# A minibinder at the surface of a Helicobacter oxidoreductase

The starting design was a 72-residue minibinder modelled against an SDR family oxidoreductase from Helicobacter.

Target sequence: MENILFIVGDTKKKEDIKKAIAKAVEKFGKFDVISLNAGIHRCNTILDISDEELDLIIQTNIYGYVNTMRLAIPYMKEEGGSIVINASDQCFVGKSNSFAYGLTKGALGQITKSLSIDLAPKIRVNAVCAGTIRTPMTEKLFQDFANITHNGNTDFYWQSEREKYPLKKIGQPSEVAELIDFLASPKASFITGELYLIDGGLTAGIPH

Starting binder sequence: MSDIDDRKAVFIGNYDMSEKDKQIFLALIKLFLEKGYKVLAFNVDLDELVKLSETVDPDNPELYEIILEKRK

Computed backbone of the complex, before any changes:
Amino acid sequence: MENILFIVGDTKKKEDIKKAIAKAVEKFGKFDVISLNAGIHRCNTILDISDEELDLIIQTNIYGYVNTMRLAIPYMKEEGGSIVINASDQCFVGKSNSFAYGLTKGALGQITKSLSIDLAPKIRVNAVCAGTIRTPMTEKLFQDFANITHNGNTDFYWQSEREKYPLKKIGQPSEVAELIDFLASPKASFITGELYLIDGGLTAGIPH
Amino acid sequence: MSDIDDRKAVFIGNYDMSEKDKQIFLALIKLFLEKGYKVLAFNVDLDELVKLSETVDPDNPELYEIILEKRK
């Protein structure tokens, strides 16, 4: 039907973004919501990262977000709207082997605050900072392990992972999507400049 | 009908997204379409776009109109 427009492109290429936005505006008109979900992760430390890998991660996780916002914001409705940035729990905590990713996600946290001030009162800007989320890759990993050690039964590995979280569960992609939807909606009209952890309590403290 | 039925969202992904971000991206598009948003889904992975269109409305193949441009 006419409710969705799929466009293939790369956020590192401004022309791809411009064409996608132009086609969407032609078809649907101006936007209420911009949701930024692009990002890559590569394992590295300050001691072993190459210039090329650092540049790739910055181009994707910083310039991709910035250029997209710069090109899309002029096409938000005159009465305003909401921008929701998909960041990471690494806005708040460091993680091993995640140097460049953590750098870029910390920057997105600061960008969220700067944009919320500069674009107020018309546009609200918030971030979601997710922890571990259940994905097909995690399911395949646990299935592979279970095939070796537990006759194909993955329950052991999933139970072990759930026990790490105060809420005793792993996040679902749909749970993060619900938070993004709320922040995008008029129900969040007094919320801007906030970075929301959604991580089952993993980073909230040290259990005693 | 409500004002939310005329809301428009731009969802920006990239072919090189992490698996976590990709799954969130797919879940978000599905949710917003169910709520009646008109959606731009910018993504570089054709296989994921096909999977998404089958998830959102498997009985309406025209729902996932695709404007494909070759990657450079």
């Amino acid at each position: 039907m006419e409710n969705i427009l799929f466009i293939v492109g790369d956020t590192k290429k401004k022309e791809d973004i411009k064409k996608a936005i132009a086609k969407a505006v032609e078809k649907f008109g101006k936007f209420d919501v911009i949701s930024l979900n692009a990002g890559i992760h590569r394992c590295n430390t300050i001691l072993d990262i190459s210039d090329e890998e650092l540049d790739l991660i910055i181009q994707t996780n910083i310039y991709g977000y910035v250029n997209t916002m710069r090109l899309a914001i002029p096409y938000m409705k005159e009465e305003g709207g909401s921008i929701v940035i998909n960041a990471s729990d690494q806005c708040f905590v460091g993680k091993s082997n995640s140097f460049a990713y953590g750098l870029t996600k910390g920057a997105l946290g600061q960008i969220t605050k700067s944009l919320s001030i500069d674009l107020a009162p018309k546009i609200r800007v918030n971030a979601v900072c997710a922890g571990t989320i259940r994905t097909p890759m995690t399911e395949k990993l646990f299935q592979d392990f279970a095939n070796i050690t537990h006759n194909g039964n993955t329950d052991f590995y999933w139970q072990s992972e759930r026990e790490k979280y105060p809420l005793k569960k792993i996040g679902q992609p749909s749970e993060v999507a619900e938070l993004i939807d709320f922040l995008a909606s008029p129900k969040a009209s007094f919320i801007t400049g906030e970075l929301y952890l959604i991580d089952g309590g993993l980073t909230a403290g040290i259990p005693h | 009908m409500s004002d939310i039925d005329d809301r428009k969202a731009v969802f920006i992904g990239n072919y090189d997204m992490s698996e976590k971000d990709k799954q969130i991206f797919l879940a978000l598009i599905k949710l917003f379409l169910e709520k009646g948003y008109k959606v731009l889904a910018f993504n570089v992975d054709l296989d994921e776009l096909v999977k998404l269109s089958e998830t959102v409305d498997p009985d309406n193949p025209e729902l996932y109109e695709i404007i494909l441009e070759k990657r450079k």

All structures and binding effects were computed, not measured.

The binder's first strand paired backbone to backbone with the target between V33 and A38, and its second with the target between N3 and I7. Its first helix ran from target T135 to target D181. Each design below was made from the best one so far, the incumbent, and compared with it.

## The first helix and its neighboring strands

Design 1, Q23→K/K38→E/E65→Y, was predicted to be unfavorable for binding. Binder Q23 had rested against target T135, P136 and P173, binder K38 had hydrogen-bonded to target N3, and binder E65 had grazed target I4. The variant could not be placed reliably, so its contacts offered no explanation.

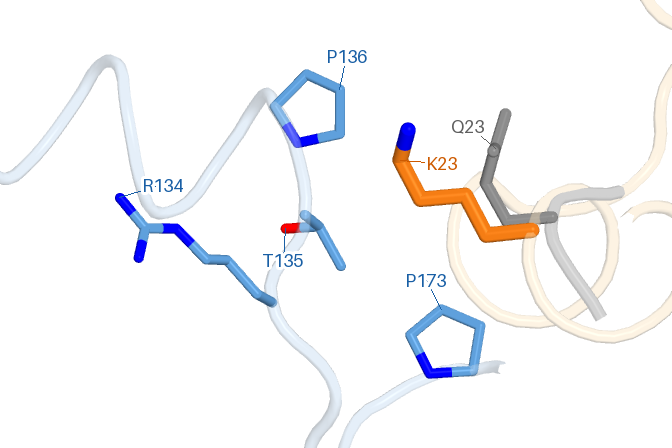
Q23→K near target T135, P136 and P173, with the old side chain gray, the new one orange and target residues blue. Each close-up shows one of several predicted models, with close polar atoms joined by dashes; only those that persist from model to model count as bonds in the text.

In design 2, the predicted effect of E19→D/L40→I on binding was favorable. The shorter binder D19 stayed against target T135 and M137 and added hydrogen bonds to T135 and the M137 backbone. Binder I40 traded target L5 and A20 for the aromatic F28 and F31. Either the polar anchoring or the repacking could have helped, and both substitutions were carried forward.

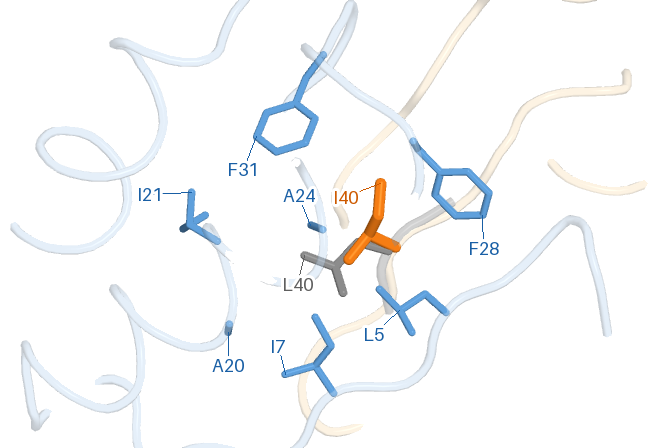
L40→I among target L5, I7, A24, F28 and F31.

The computed affinity of design 3, I24→F/F42→W, came out far behind the incumbent's. Binder F24 additionally reached target N37, and binder W42 spread onto target V8, G9, T11, D16 and I17. However, binder R7 and K8 lost hydrogen bonds to the target backbone, suggesting that the added bulk disturbed the seating elsewhere.

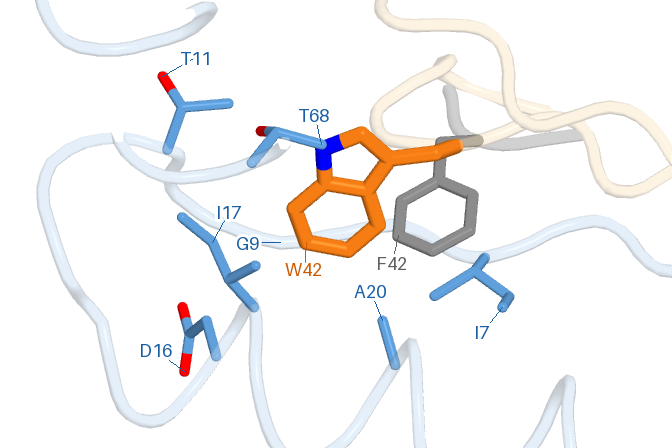
F42→W beside target I7, T11, D16, I17 and A20.

Design 4, L28→W/K72→S, was predicted to bind much worse. Binder L28 had fitted against target A177 and I180, whereas the tryptophan left A177 for target V33 and S35. Binder I24 also lost target P173. Binder position 72 had no stable contact in either form, making the large indole the likelier cause.

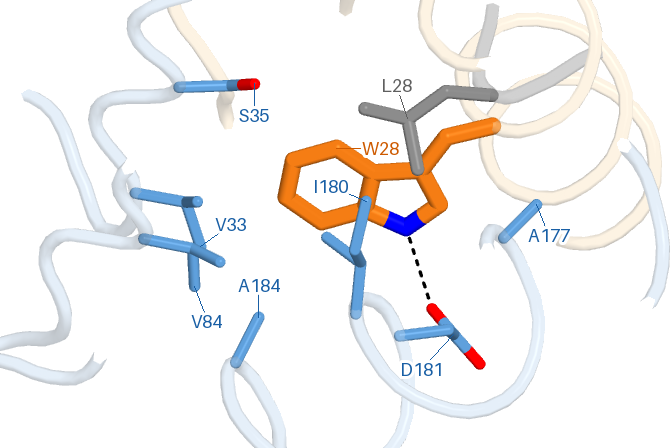
L28→W among target V33, S35, A177 and I180.

Modelled binding after D21→L/L28→F/L33→V, design 5, was far worse than the incumbent's. Leucine could not supply binder D21's side-chain hydrogen bond to target N86. The other substitutions altered residues that had met target A177 and I180, and target N3 and I4. No dependable placement emerged, so the cause remained open.

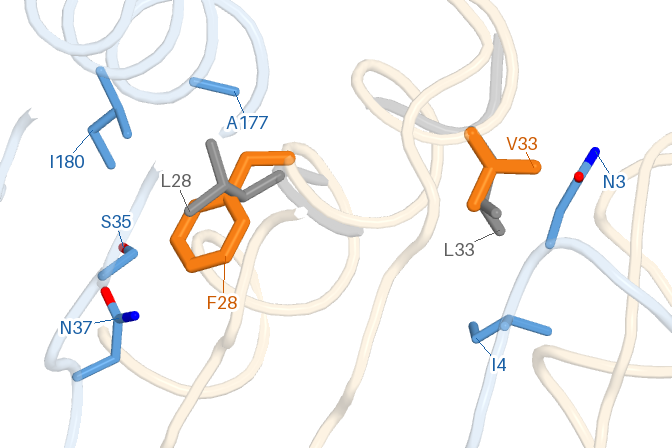
L28→F and L33→V with target N3, I4, A177 and I180.

Predicted affinity after I12→K/Q23→Y/I29→L, design 6, stood below the incumbent's. Binder Y23 kept the glutamine's partners, and binder L29 settled against target I4. Binder K12 brought a charge beside target L36, Y65 and T68 and lost the backbone pairing with target A38, though it still hydrogen-bonded there. A charge in this largely nonpolar setting may have been costly.

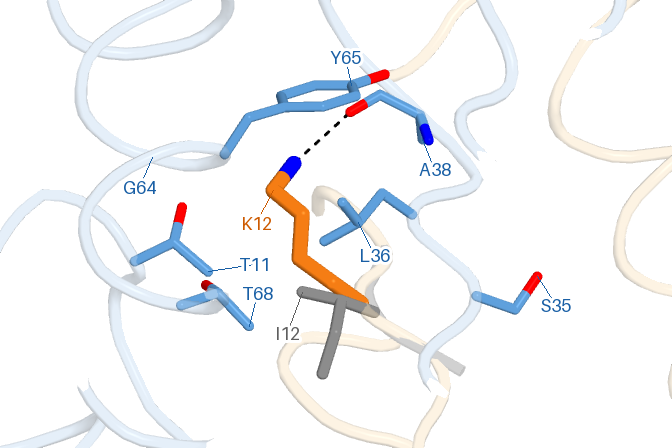
I12→K among target L36, A38, Y65 and T68.

## The strand edges and the polar patch

For design 7, A9→I/I40→L/N60→D, the binding prediction was unfavorable. Binder A9 had sat against target V33, which the branched isoleucine only brushed. Binder L40 regained target L5 but gave up F28 and F31, while binder position 60 made no lasting contact. Looser packing around target F28, F31 and V33 was a plausible cause.

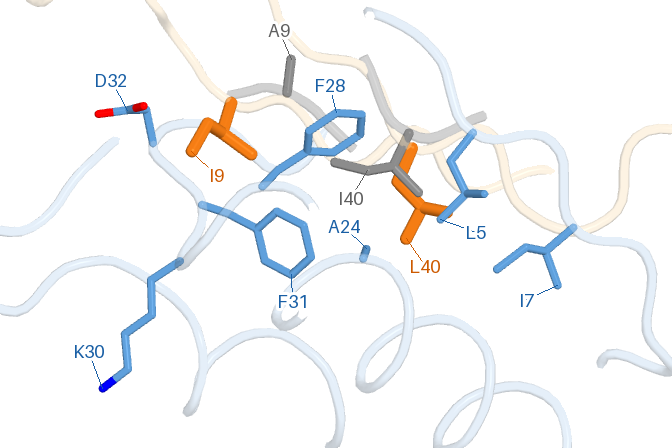
I40→L and A9→I near target L5, I7, F28 and F31.

The computed effect of F11→M/K20→R/D21→N, design 8, was neutral. Binder M11 only skimmed target S35, where the ring had rested. Binder R20 hydrogen-bonded to the target backbone at A87 instead of A130 and G131, and binder N21 retained the bond to target N86. The polar patch seemed to accept alternative bonding, and the incumbent stayed.

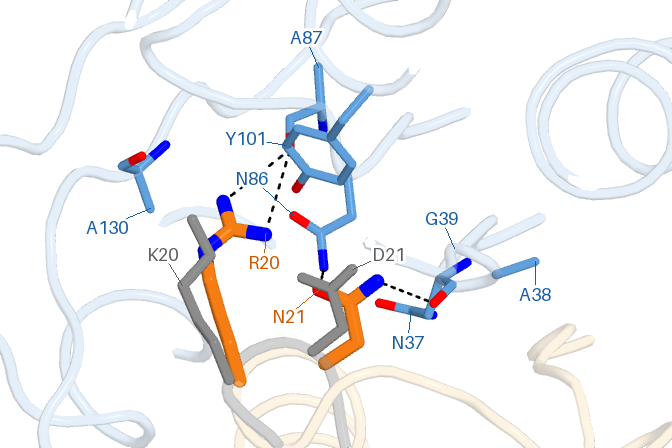
K20→R and D21→N with target N37, N86, A87 and A130.

Design 9, K8→P/F42→Y/K51→D, came out ahead in predicted affinity. Binder P8 lay against target F28 and F31 and removed a positive charge near target K77. Binder Y42 kept target I7, exchanged A20 for K23, and paired its backbone with target F6 and V8. Binder position 51 had no steady partner.

The binder also shifted, and its A9 now paired with target N3 and L5, so the first strand bonded to the target along both edges. Charge relief and the new pairing may both have contributed. This design became the incumbent.

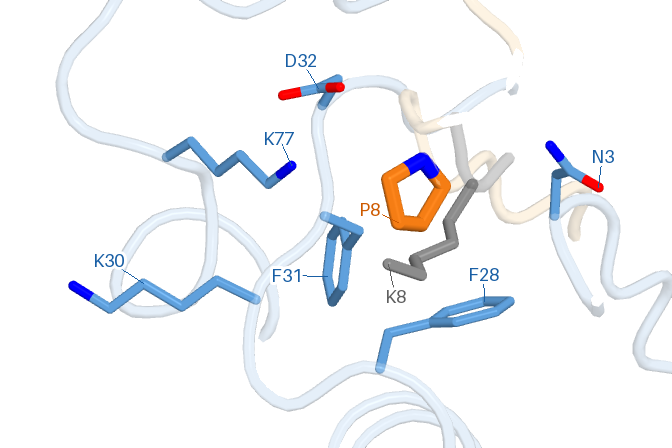
K8→P near target F28, F31, D32 and K77.

Design 10, A9→I/Y42→F/L68→G, was expected to bind worse. The pose moved, and binder I9 paired with target D32 and V33 in place of N3 and L5. Binder F42 lacked the backbone bonds to target F6 and V8, and binder G68 had no side chain to cover target V8. The altered strand register probably mattered.

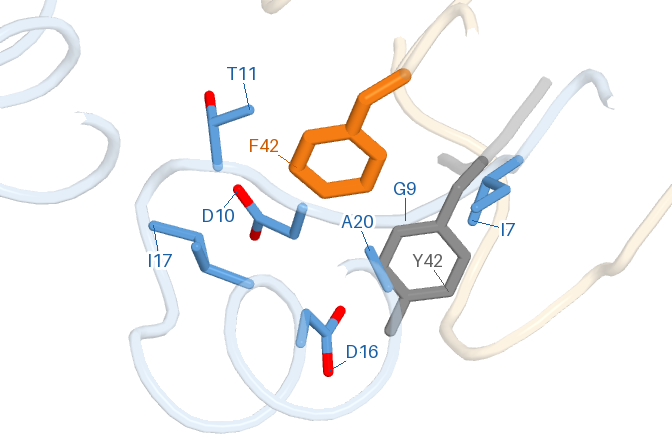
Y42→F near target I7, T11, I17 and A20, with the old binder laid onto the new pose.

Predicted binding after D19→E/Y42→F, design 11, was much poorer than the incumbent's. Binder E19 lost the hydrogen bond to target T135, and binder F42 again lost its backbone pairing as the pose shifted. Those backbone bonds did not involve the tyrosine hydroxyl, so tyrosine may have favored the register indirectly, although Y42→F was never tested alone.

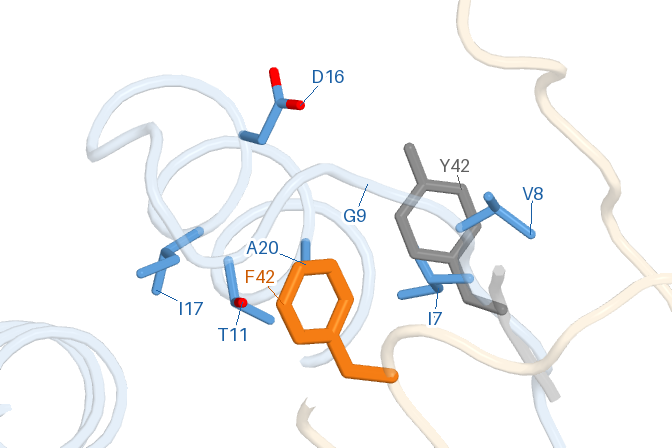
Y42→F beside target I7, V8, D16 and A20, with the old binder superimposed on the new pose.

Computed affinity after Y15→F/D21→K/F25→L, design 12, stood far below the incumbent's. In a shifted pose, binder F15 lacked the tyrosine's hydrogen bonds to target V8 and G9. Binder K21 lost the bond to target N86 and put a positive charge near target K105. Binder L25 lost the ring's contacts with target F6, V8 and N37. Any of these could have hurt.

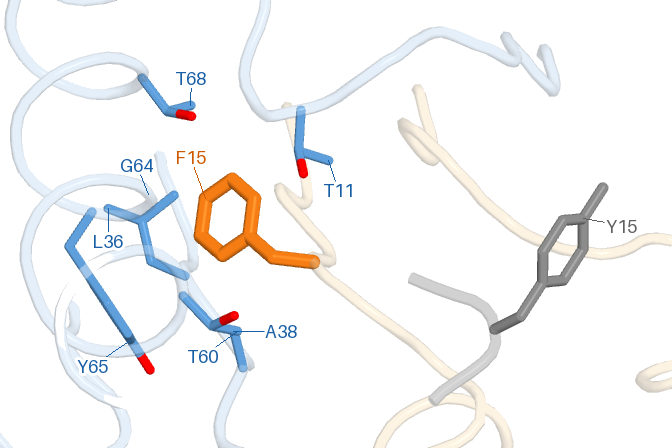
Y15→F near target T11, A38, Y65 and T68, with the old binder overlaid on the new pose.

## Around the target's N-terminal strand

Design 13, A9→M/I40→L/E69→F, was predicted to be favorable for binding. The flexible binder M9 reached target I4 as well as V33, keeping its backbone bond to target L5 but not N3. Binder L40 preserved the pairing with target I4 and F6. Binder F69 met target V8, where glutamate had made no steady contact. Wider nonpolar coverage of this strand was the likely benefit, and all three substitutions were kept.

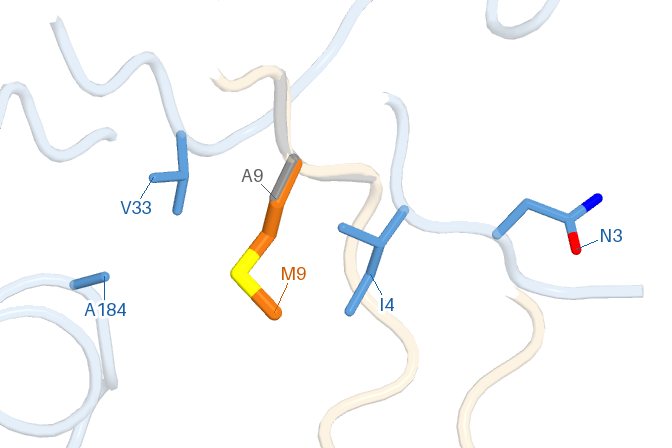
A9→M among target N3, I4, V33 and A184.

In design 14, the modelled effect of I4→K/Y37→F/N60→D was neutral. Binder F37 remained against target I4 and added N3, suggesting that the hydroxyl was dispensable. Binder positions 4 and 60 formed no persistent contacts. The substitutions were not retained.

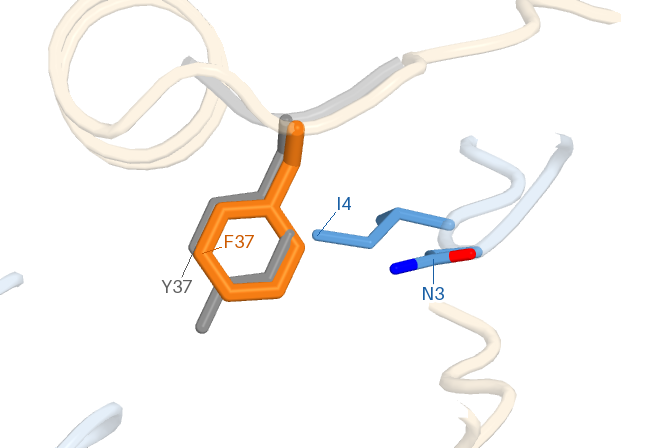
Y37→F beside target N3 and I4.

The predicted affinity of design 15, K22→R/I29→V, came out even with that of the incumbent, which stayed. The smaller binder V29 still reached target F6, and binder position 22 had no stable partner either way, consistent with the unchanged result.

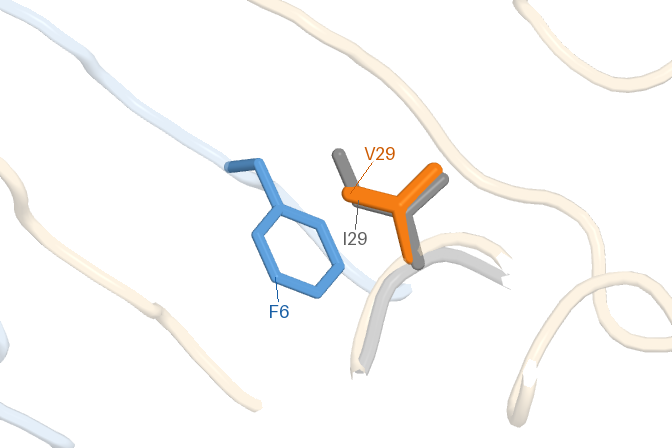
I29→V beside target F6.

## The helix face and the strand ends

Design 16, D16→L/L28→M, was predicted to bind about as well and was not adopted. Binder position 16 only grazed target I40 and R42 in either form. Binder M28 kept leucine's contacts with target F6, A177 and I180. This site appeared to accept a flexible aliphatic chain, whereas both earlier designs with a ring there had fared much worse, albeit with other substitutions.

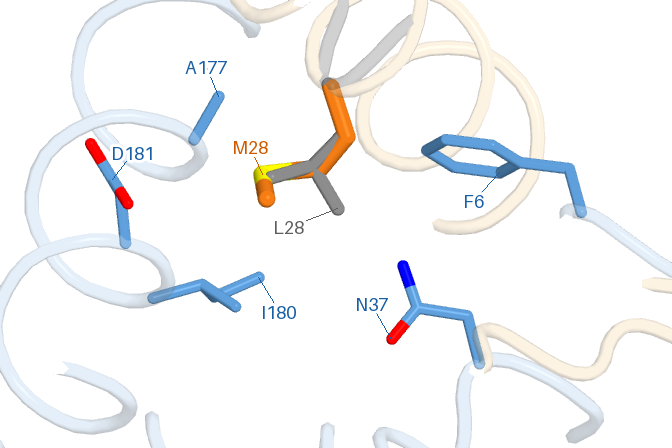
L28→M among target F6, A177 and I180.

Computed binding after P8→I/D19→E/Q23→K, design 17, was on par with the incumbent's, and nothing was carried forward. Binder I8 held target F28 and F31, binder K23 kept the glutamine's partners, and binder E19 lost the hydrogen bond to target T135 but retained that to M137. This tolerance hinted that Q23→K and D19→E had not driven the losses in designs 1 and 11, though the backgrounds differed.

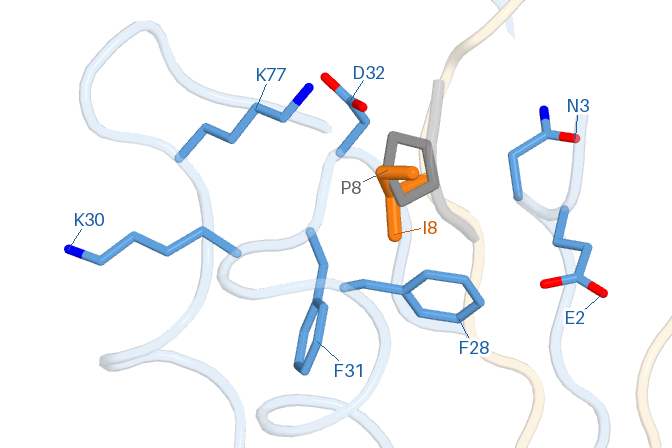
P8→I near target N3, F28, F31 and D32.

Predicted affinity after G13→R/N43→W/V44→F, design 18, stood far below the incumbent's. Binder R13 and W43 both leaned on target V8, and backbone pairing at binder positions 13 and 44 survived. Binder F44, however, lost valine's contacts with target G9, K19 and A20, and binder Y15 lost its hydrogen bond to target V8. Crowding by larger side chains was a reasonable inference.

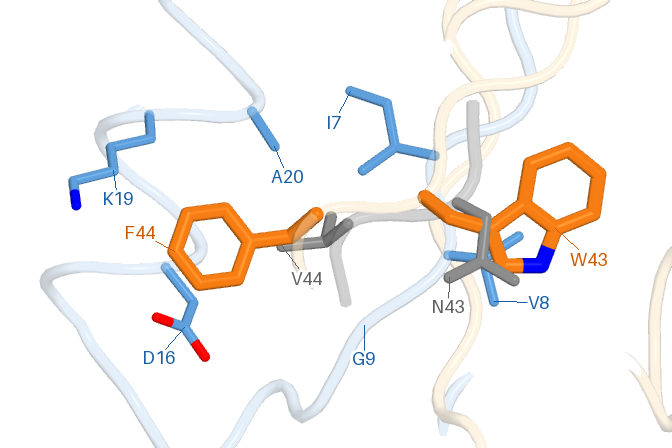
V44→F and N43→W near target V8, G9, D16, K19 and A20.

## The whole interface

The best design overall was design 13, which differed from the start by K8→P/A9→M/E19→D/F42→Y/K51→D/E69→F, with position 40 back at leucine. It was predicted to bind far better than the starting design, and its interface was modelled with confidence.

Final binder sequence: MSDIDDRPMVFIGNYDMSDKDKQIFLALIKLFLEKGYKVLAYNVDLDELVDLSETVDPDNPELYEIILFKRK

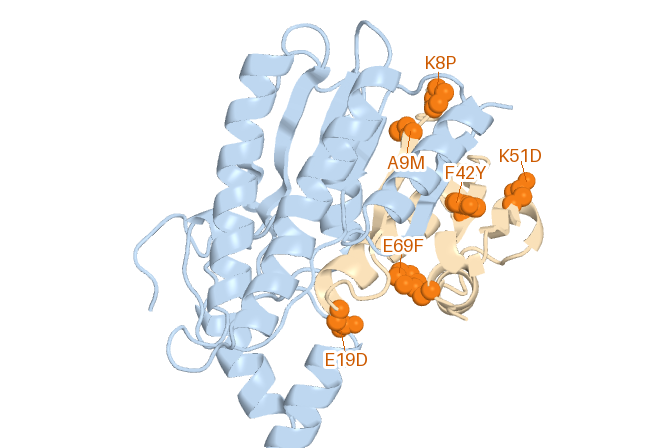
The final complex, with the target pale blue, the binder pale orange and side chains that differ from the start as orange spheres.

The predictions favored an interface built on backbone pairing, with binder residues 8–15 running between target segments L5–G9 and D32–N37, and binder residues 38–44 following target I4–V8. On the binder, they favored an uncharged, nonpolar residue at 8, methionine at 9, a nonpolar residue at 12, tyrosines at 15 and 42, and small residues at 13 and 44. Binder F25 and F69 covered target V8, while leucine or methionine at 28 met target F6, A177 and I180. At the start of the binder's first helix, positions 19–21 suited hydrogen-bonding side chains, with D21 facing target N86 and K105.

The predictions disfavored designs with isoleucine at binder position 9, lysine at 12 or 21, a ring at 28, bulk at 13, 43 and 44, or changes that broke the strand register. Because substitutions always came in groups, these position-level preferences remained inferences.